# A nanobody against the helical face of an Hpt domain

A histidine, the amino acid that gives histidine phosphotransfer (Hpt) domains their name, sits on a helix in this binding site, among lysines, a proline and several aromatic residues. The target is an Hpt domain-containing protein from Sphingobacteriaceae, and the binder is a nanobody. All structures and effects here come from a prediction model, and real binding may differ.

Target sequence: MSDDNNAPKIDIDLSYLSDVANGSTEFIIDMIDIFIDQTPLYVKQLGLAIQEKNWKTVADISHKIKPTLAFMGVIKARDDMEEIESNARSLENLDEIQSKFNDLEIICNHLFVRLQQLKKELQTKL

Starting nanobody: QVQLVESGGGLVQAGGSLRLSCAASGRTFDIQIVGWFRQAPGKEREIVGAIIWDFPVAYYADSVRGRVTISRDYAQNTVYLQMNSLKPEDTAVYYCAATRDDDFLKALSPEGSDYWGQGTQVTVSS

Backbone model:
Amino acid sequence: MSDDNNAPKIDIDLSYLSDVANGSTEFIIDMIDIFIDQTPLYVKQLGLAIQEKNWKTVADISHKIKPTLAFMGVIKARDDMEEIESNARSLENLDEIQSKFNDLEIICNHLFVRLQQLKKELQTKL
Amino acid sequence: QVQLVESGGGLVQAGGSLRLSCAASGRTFDIQIVGWFRQAPGKEREIVGAIIWDFPVAYYADSVRGRVTISRDYAQNTVYLQMNSLKPEDTAVYYCAATRDDDFLKALSPEGSDYWGQGTQVTVSS
Repeated sequence: MSDDNNAPKIDIDLSYLSDVANGSTEFIIDMIDIFIDQTPLYVKQLGLAIQEKNWKTVADISHKIKPTLAFMGVIKARDDMEEIESNARSLENLDEIQSKFNDLEIICNHLFVRLQQLKKELQTKL
Repeated sequence: QVQLVESGGGLVQAGGSLRLSCAASGRTFDIQIVGWFRQAPGKEREIVGAIIWDFPVAYYADSVRGRVTISRDYAQNTVYLQMNSLKPEDTAVYYCAATRDDDFLKALSPEGSDYWGQGTQVTVSS
């Protein structure tokens, strides 16, 4: 069942999303759907930009994804995107960007699984 | 260095609809979250709803949920507030506001926003 022995530990804290939702289960489900639908596109584009060493595009994508990661309560991933953005704009510590992107991919893969499970659980309570 | 300009306000009969626009210009890349607020005479400014600038994630206050929709036109850097089934209690000056911060809960408070528009008057007659 669990599939990642070397994955970064992901503590998904849904209290933030719950606070924003103010008790609306439907709102939480909608946000999960949007996150799962949109985030893989940004992650793919970020990976391609890193591979091409297009540091402006790397910074721009990292900037844009931060509020969504913060919204879903994945603060470690949000902080990693802020560091990637800063490093790419300043052209410093570029060798750290690939590692942080690899961590983002692992975090997002786990998060998608956990969010699908949460969505199913919430739907049984409707 | 972001300018926000609201438009679309006016006089409407109860039960009617209005669409407000918030056009952003300047350093719009800095925008992370856009909120719509309103202030009735003698009352404090209150949140109507908010949207993440680069994702279709939107929150709506309970008093307007089901009657309003926030959307964005990415080509024109404009955020819309579509209001339906308007009530006299919706009479207020409506403001759009934007944050550079990716903390969505912070954006739901008037104190958390970095940029404000001038406001547009909506008057709903009985």

Numbering is sequential along each chain, with no antibody scheme. Initially, CDR1 lies against that histidine, target His63. CDR2 covers a surface including target Ile34, Tyr42 and Pro67, while CDR3 reaches target Tyr16, Val20 and Arg78. Each mutant is made from, and compared with, the parent sequence, meaning the best nanobody so far.

## Around the three loops

The first mutant combines Asp30→Tyr in CDR1 with Ala58→Met in CDR2, and computed binding is essentially unchanged. Either residue at position 30 only grazes target His63, and Met58, like the alanine, hardly reaches target Phe27. The larger side chains seem to bury little extra surface, and binder Tyr59 loses its packing against target Val20. Neither swap is kept.

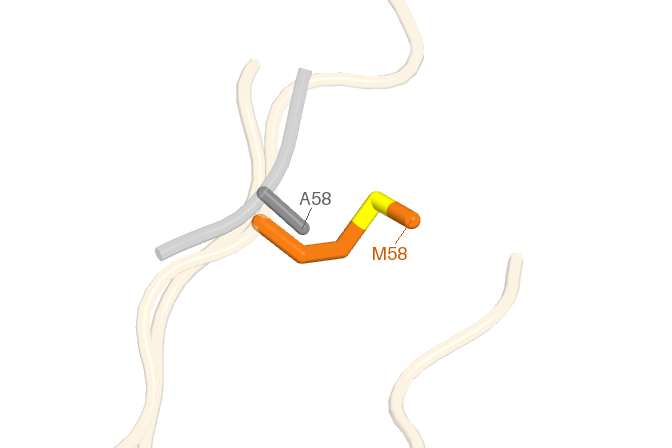
Ala58→Met, with the old side chain gray and the new one orange; target residues, blue in close-ups, are too distant to appear here. Throughout, dashed lines are the polar contacts of just the one model drawn; a bond that most other predictions lack is treated as absent in the text.

With Asp54→Asn in CDR2 and Phe104→Tyr in CDR3, computed binding goes down. In the parent sequence, Asp54 lies against target Lys64 and makes a backbone hydrogen bond to target Tyr42, while Phe104 sits among target Tyr16, Val20 and Phe71. The mutant cannot be placed reliably. Removing a charge beside lysine could be costly, as could burying a hydroxyl.

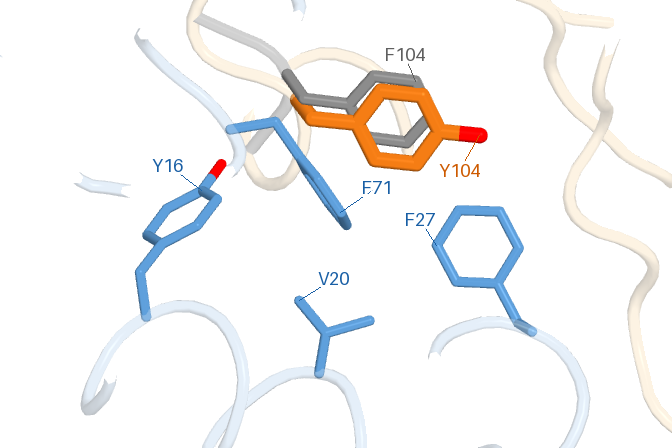
Phe104→Tyr with target Tyr16, Val20, Phe27 and Phe71.

Pairing Ile52→Tyr with Asp54→Ser, both in CDR2, also lowers computed binding. Ile52 rests on target Pro67, where a tyrosine may be too bulky, and serine removes the carboxylate near target Lys64. Without a dependable model of this complex, both explanations remain guesses.

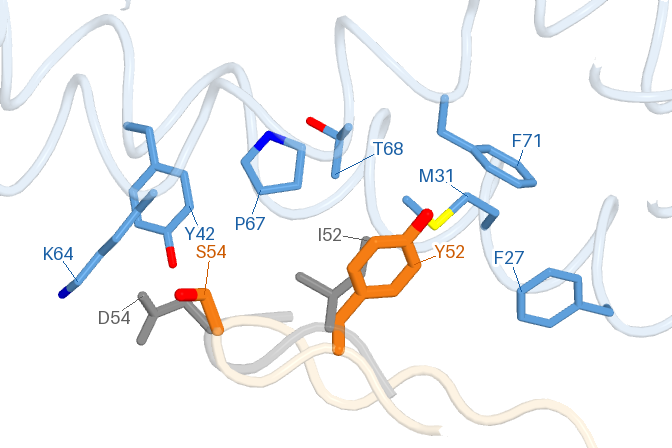
Ile52→Tyr and Asp54→Ser with target Phe27, Met31, Tyr42, Lys64, Pro67, Thr68 and Phe71.

## The His63 helix and its surroundings

Gln32→Leu, alone in CDR1, raises computed binding. The glutamine contacts target Pro67; leucine keeps that contact and extends to target His63 and Lys64. Binder Asp30 also gains a backbone hydrogen bond to target His63. A nonpolar branch probably fits these rings and the lysine's hydrocarbon stem better than an amide does. Leu32 joins the parent sequence.

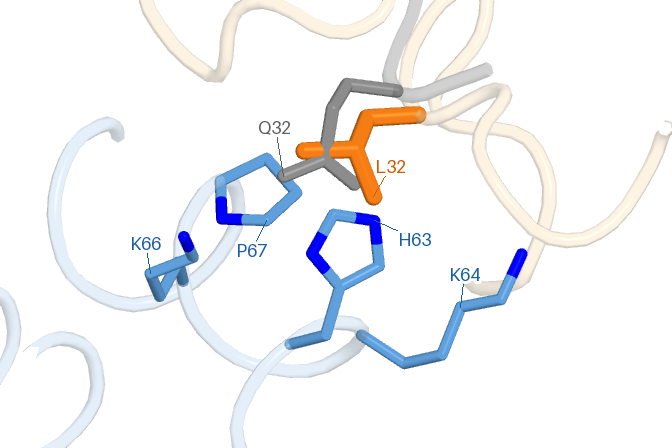
Gln32→Leu with target His63, Lys64, Lys66 and Pro67.

Next come Asp30→Tyr and, in CDR3, Leu105→Thr, and computed binding falls. Tyr30 leans on target His63 but gives up the new backbone hydrogen bond. Thr105 retains its backbone bond to target Tyr16, yet loses leucine's packing against target Tyr16, Asp19 and Val20, presumably because it is shorter. Either loss could account for the decline.

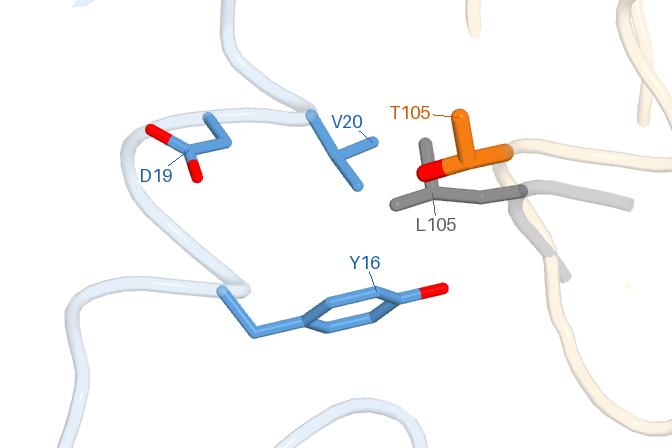
Leu105→Thr beside target Tyr16, Asp19 and Val20.

Phe29→Ile in CDR1 and Tyr59→Val in CDR2 together take computed binding down. In the current parent sequence, Phe29 lies against target Asp60 and Lys64, with a backbone hydrogen bond to the lysine. Ile29 moves its packing and bond to target His63, and binder Asp30 loses its own bond there. Val59 keeps target Val20 and Phe27 and adds Phe71, so the visible losses are in CDR1, although neither swap is isolated.

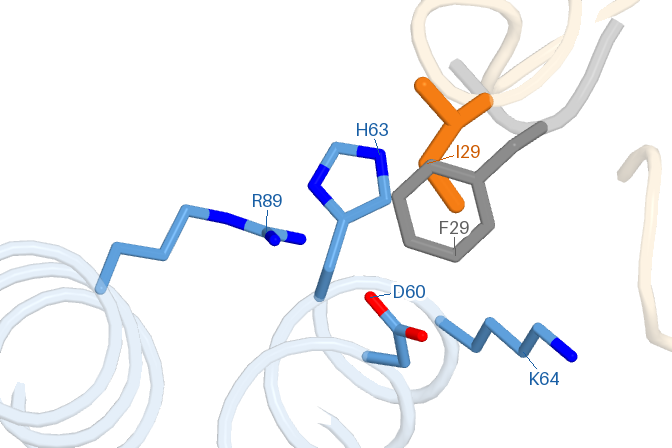
Phe29→Ile with target Asp60, His63, Lys64 and Arg89.

For the mutant carrying Phe29→Trp and Ile52→Val, computed binding goes up. Trp29 leaves target Asp60 and Lys64 for Arg89, plausibly because a broad indole suits a flat, positively charged guanidinium group. Val52 stays on target Pro67 and also meets target Phe71. The credit cannot be divided, and both swaps are carried forward.

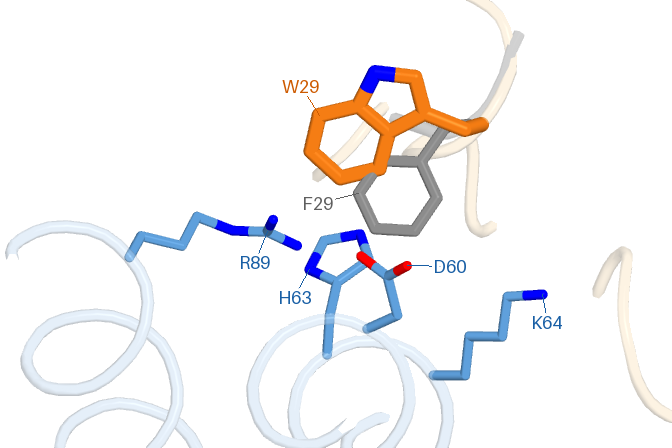
Phe29→Trp with target Asp60, His63, Lys64 and Arg89.

## From Pro67 across to Tyr16

Asp30→Thr with Phe104→Trp sends computed binding down sharply. Thr30 loses the backbone bond to target His63 and scarcely meets it. Trp104 preserves the phenylalanine's contacts, adds packing against target Tyr16 and hydrogen-bonds to the backbone of target Pro67. Binder Tyr59 and Asp102 also gain target Phe27 and Ala70, respectively. The contacts do not readily explain so large a fall; a loosened CDR1 or a crowded indole might.

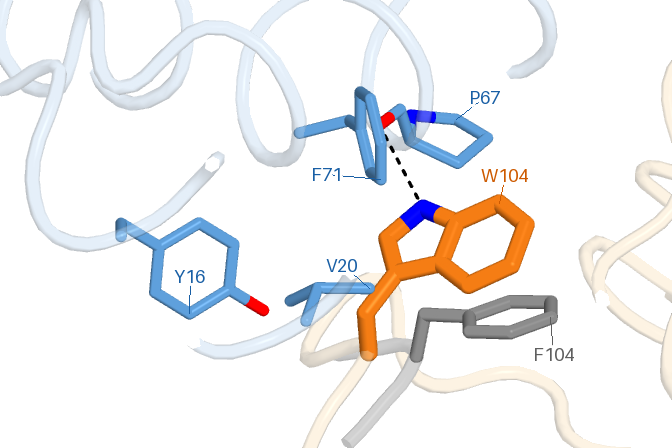
Phe104→Trp among target Tyr16, Val20, Pro67 and Phe71.

When Leu32→Phe accompanies Tyr59→Thr, computed binding again drops steeply, and no trustworthy arrangement of the complex emerges. Leu32 fits against target His63 and Pro67, whereas Tyr59 now only brushes target Val20. A rigid ring may overfill the leucine's space, though the threonine could contribute too.

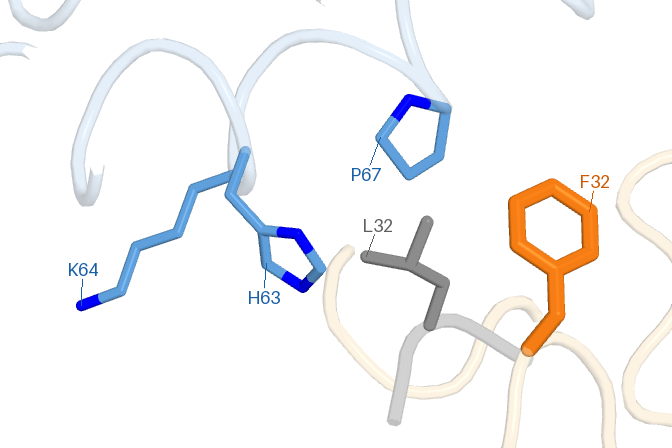
Leu32→Phe beside target His63, Lys64 and Pro67.

Ala58→Pro in CDR2 and Asp103→Trp in CDR3 bring a large rise in computed binding. Asp103 offers a hydrogen bond to target Tyr16; tryptophan instead spreads across target Tyr16, Ala70 and Arg78, probably burying much more surface. Pro58 stays as marginal to target Phe27 as alanine, but may stiffen its loop. Nearby, binder Asp54 gains a hydrogen bond to target Tyr42, and binder Val57 meets the target's Asp30. Binder Val52 and Leu105 lose target Phe71 and Asp19, respectively. Either swap may drive the gain, and both enter the parent sequence.

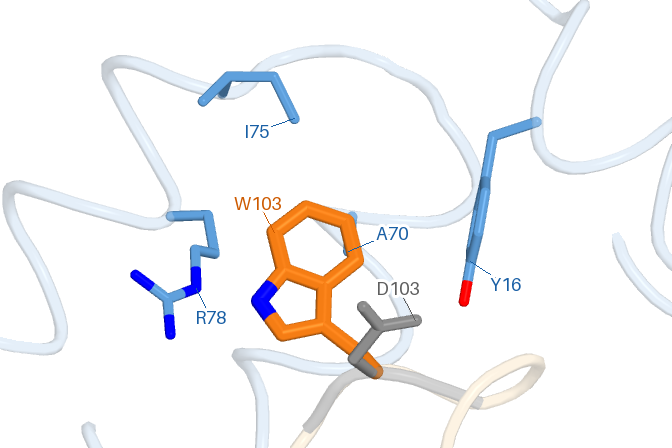
Asp103→Trp with target Tyr16, Ala70, Ile75 and Arg78.

## The surface between Ile34 and Tyr42

With Pro56→Val in CDR2 and Arg100→Lys in CDR3, computed binding declines. Pro56 sits on target Ile34, but valine finds no stable partner. Neighbouring binder Phe55 also trades target Tyr42, Ile65 and Thr68 for Met31. Position 100 only skims target His63 in either form, which suggests that the important change is losing a proline that orients Phe55.

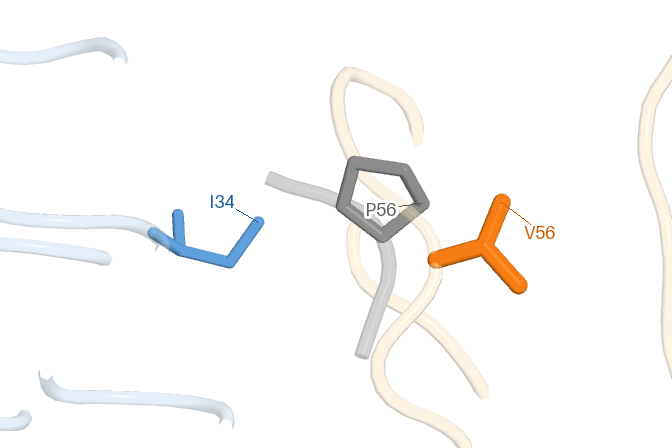
Pro56→Val beside target Ile34.

Leu32→Phe returns, now with Phe55→Tyr in CDR2, and computed binding goes far down. Phe55 nestles among target Ile34, Gln38, Tyr42, Ile65 and Thr68, where an added hydroxyl may not fit. The mutant's placement is uncertain, however, and both mutants containing Phe32 fare badly, so disturbing the contact with target His63 and Pro67 could be enough.

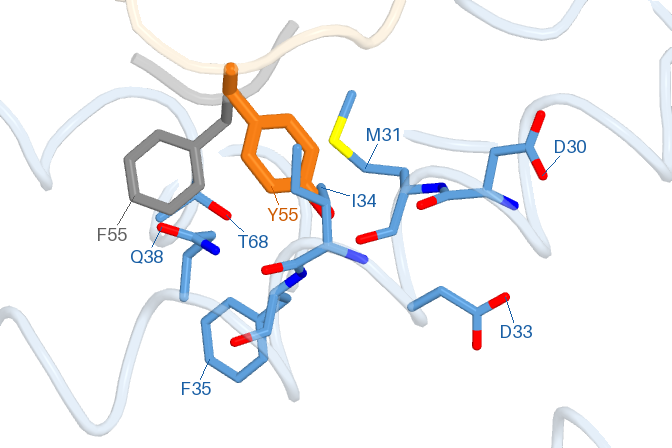
Phe55→Tyr laid onto the earlier design's pose, with target Asp30, Met31, Asp33, Ile34, Phe35, Gln38 and Thr68.

## The edge at Asp19

Leu105→Lys by itself leaves computed binding about level. Lysine keeps both the backbone bond and the packing with target Tyr16, loses target Val20 and forms a salt bridge with target Asp19. The new ion pair seems roughly to repay the lost hydrophobic contact. The parent sequence retains leucine.

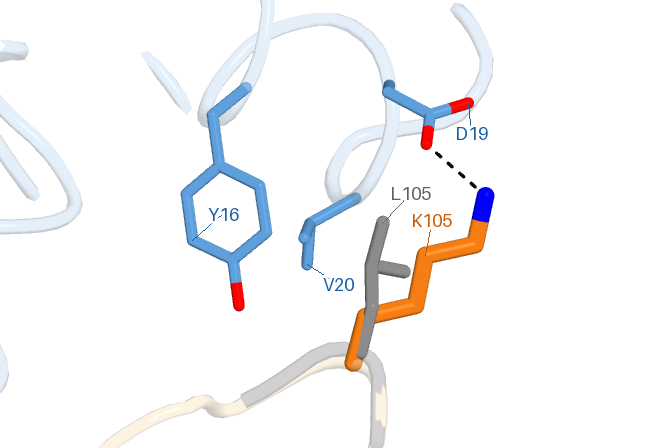
Leu105→Lys with target Tyr16, Asp19 and Val20.

Combine Leu105→Lys with Trp29→Ser, and computed binding falls a long way. Lys105 makes the same contacts as it does alone, so the comparison points to position 29. Serine loses the packing against target Arg89 and hardly reaches target His63 or Lys64, apparently being too small to anchor this end of CDR1.

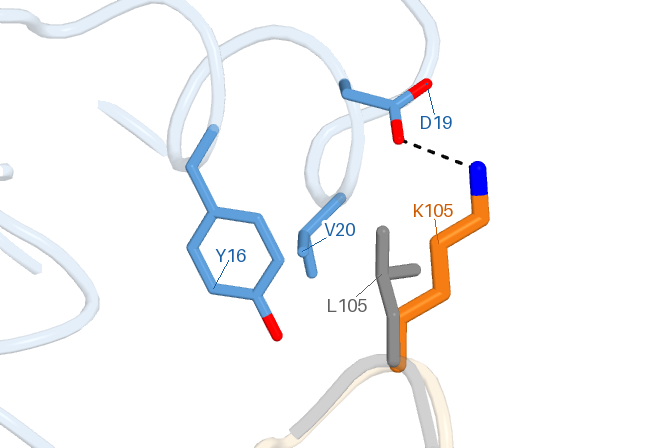
Leu105→Lys in the double mutant, with target Tyr16, Asp19 and Val20.

## The CDR1 and CDR2 contacts

The single swap Asp30→Leu lowers computed binding. The backbone bond to target His63 survives, but binder Trp29 loses target Arg89 and binder Phe55 loses target Ile65, while binder Val52 regains target Phe71. The aspartate may therefore matter indirectly, by helping to set the loop's shape or the nanobody's seating.

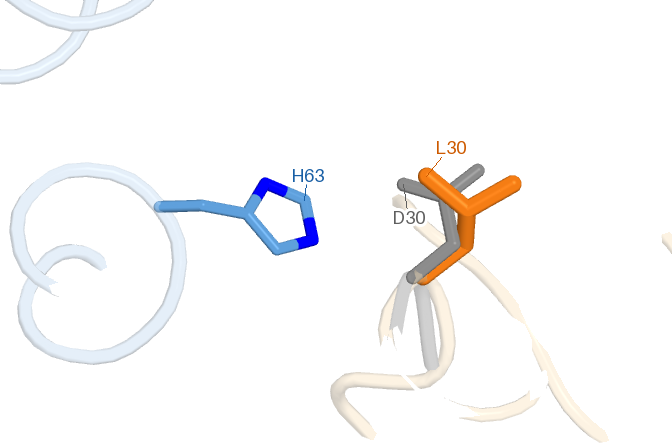
Binder Asp30→Leu beside target His63.

After Phe55→Gln and Tyr59→Leu, computed binding is much lower, and the model cannot settle on a complex. Tyr59 is only loosely near target Val20 and Phe27, whereas Phe55 is well surrounded. Replacing that ring with a flexible polar amide is the likelier cause, though this pair cannot prove it.

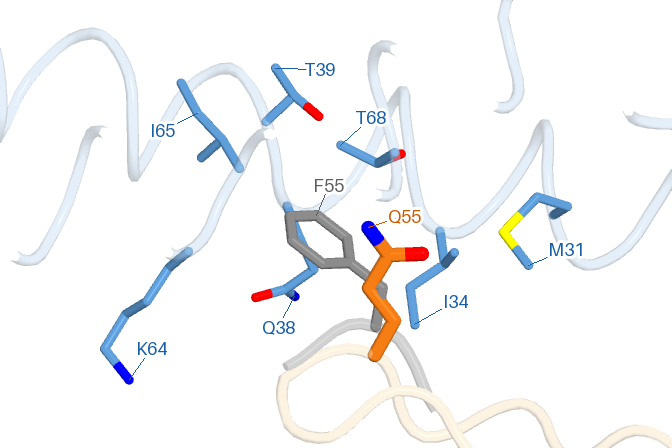
Phe55→Gln laid onto the earlier design's pose, with target Met31, Ile34, Gln38, Thr39, Lys64, Ile65 and Thr68.

Trp29→Ser together with Asp30→Leu drives computed binding down heavily. No reliable structure shows the new contacts, but the mutant replaces the residues that meet target Arg89 and His63. The result agrees with the earlier declines involving each swap.

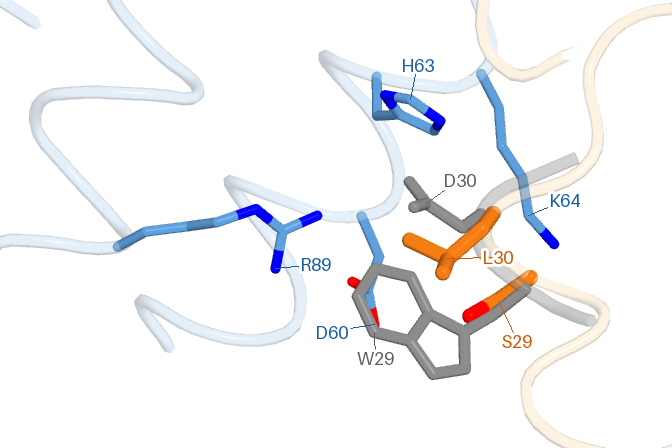
Trp29→Ser and Asp30→Leu with target Asp60, His63, Lys64 and Arg89.

## The whole interface

The best design carries Phe29→Trp, Gln32→Leu, Ile52→Val, Ala58→Pro and Asp103→Trp. Its computed binding is far above that of the starting nanobody, and its interface is predicted with confidence.

Final nanobody: QVQLVESGGGLVQAGGSLRLSCAASGRTWDILIVGWFRQAPGKEREIVGAIVWDFPVPYYADSVRGRVTISRDYAQNTVYLQMNSLKPEDTAVYYCAATRDDWFLKALSPEGSDYWGQGTQVTVSS

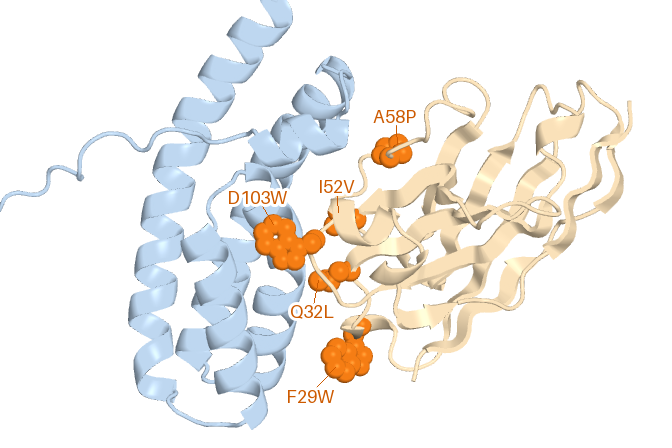
The final complex, with the target pale blue, the binder pale orange and side chains that differ from the start as orange spheres.

In CDR1, the predictions favor a large aromatic at 29 against target Arg89, aspartate at 30, and leucine at 32 over target His63 and Pro67. Of the retained swaps, only the leucine's benefit is shown in isolation.

In CDR2, they favor a compact aliphatic residue at 52, Asp54 salt-bridged to target Lys64, and Phe55 and Pro56 against target Ile34, with Pro58 possibly bracing the loop. In CDR3, the favored arrangement pairs Asp102 with target Arg78, spreads Trp103 from target Tyr16 to Arg78, and sets Phe104 on target Val20 and Phe71. The backbones of binder positions 104 and 105 bond to target Tyr16, and 105 accepts either leucine or lysine.

The predictions disfavor a small residue at 29 and leucine at 30. On the weaker evidence of paired swaps, they also argue against aromatic rings at 32 or 52, neutralizing Asp54, replacing Phe55 or Pro56, and enlarging Phe104.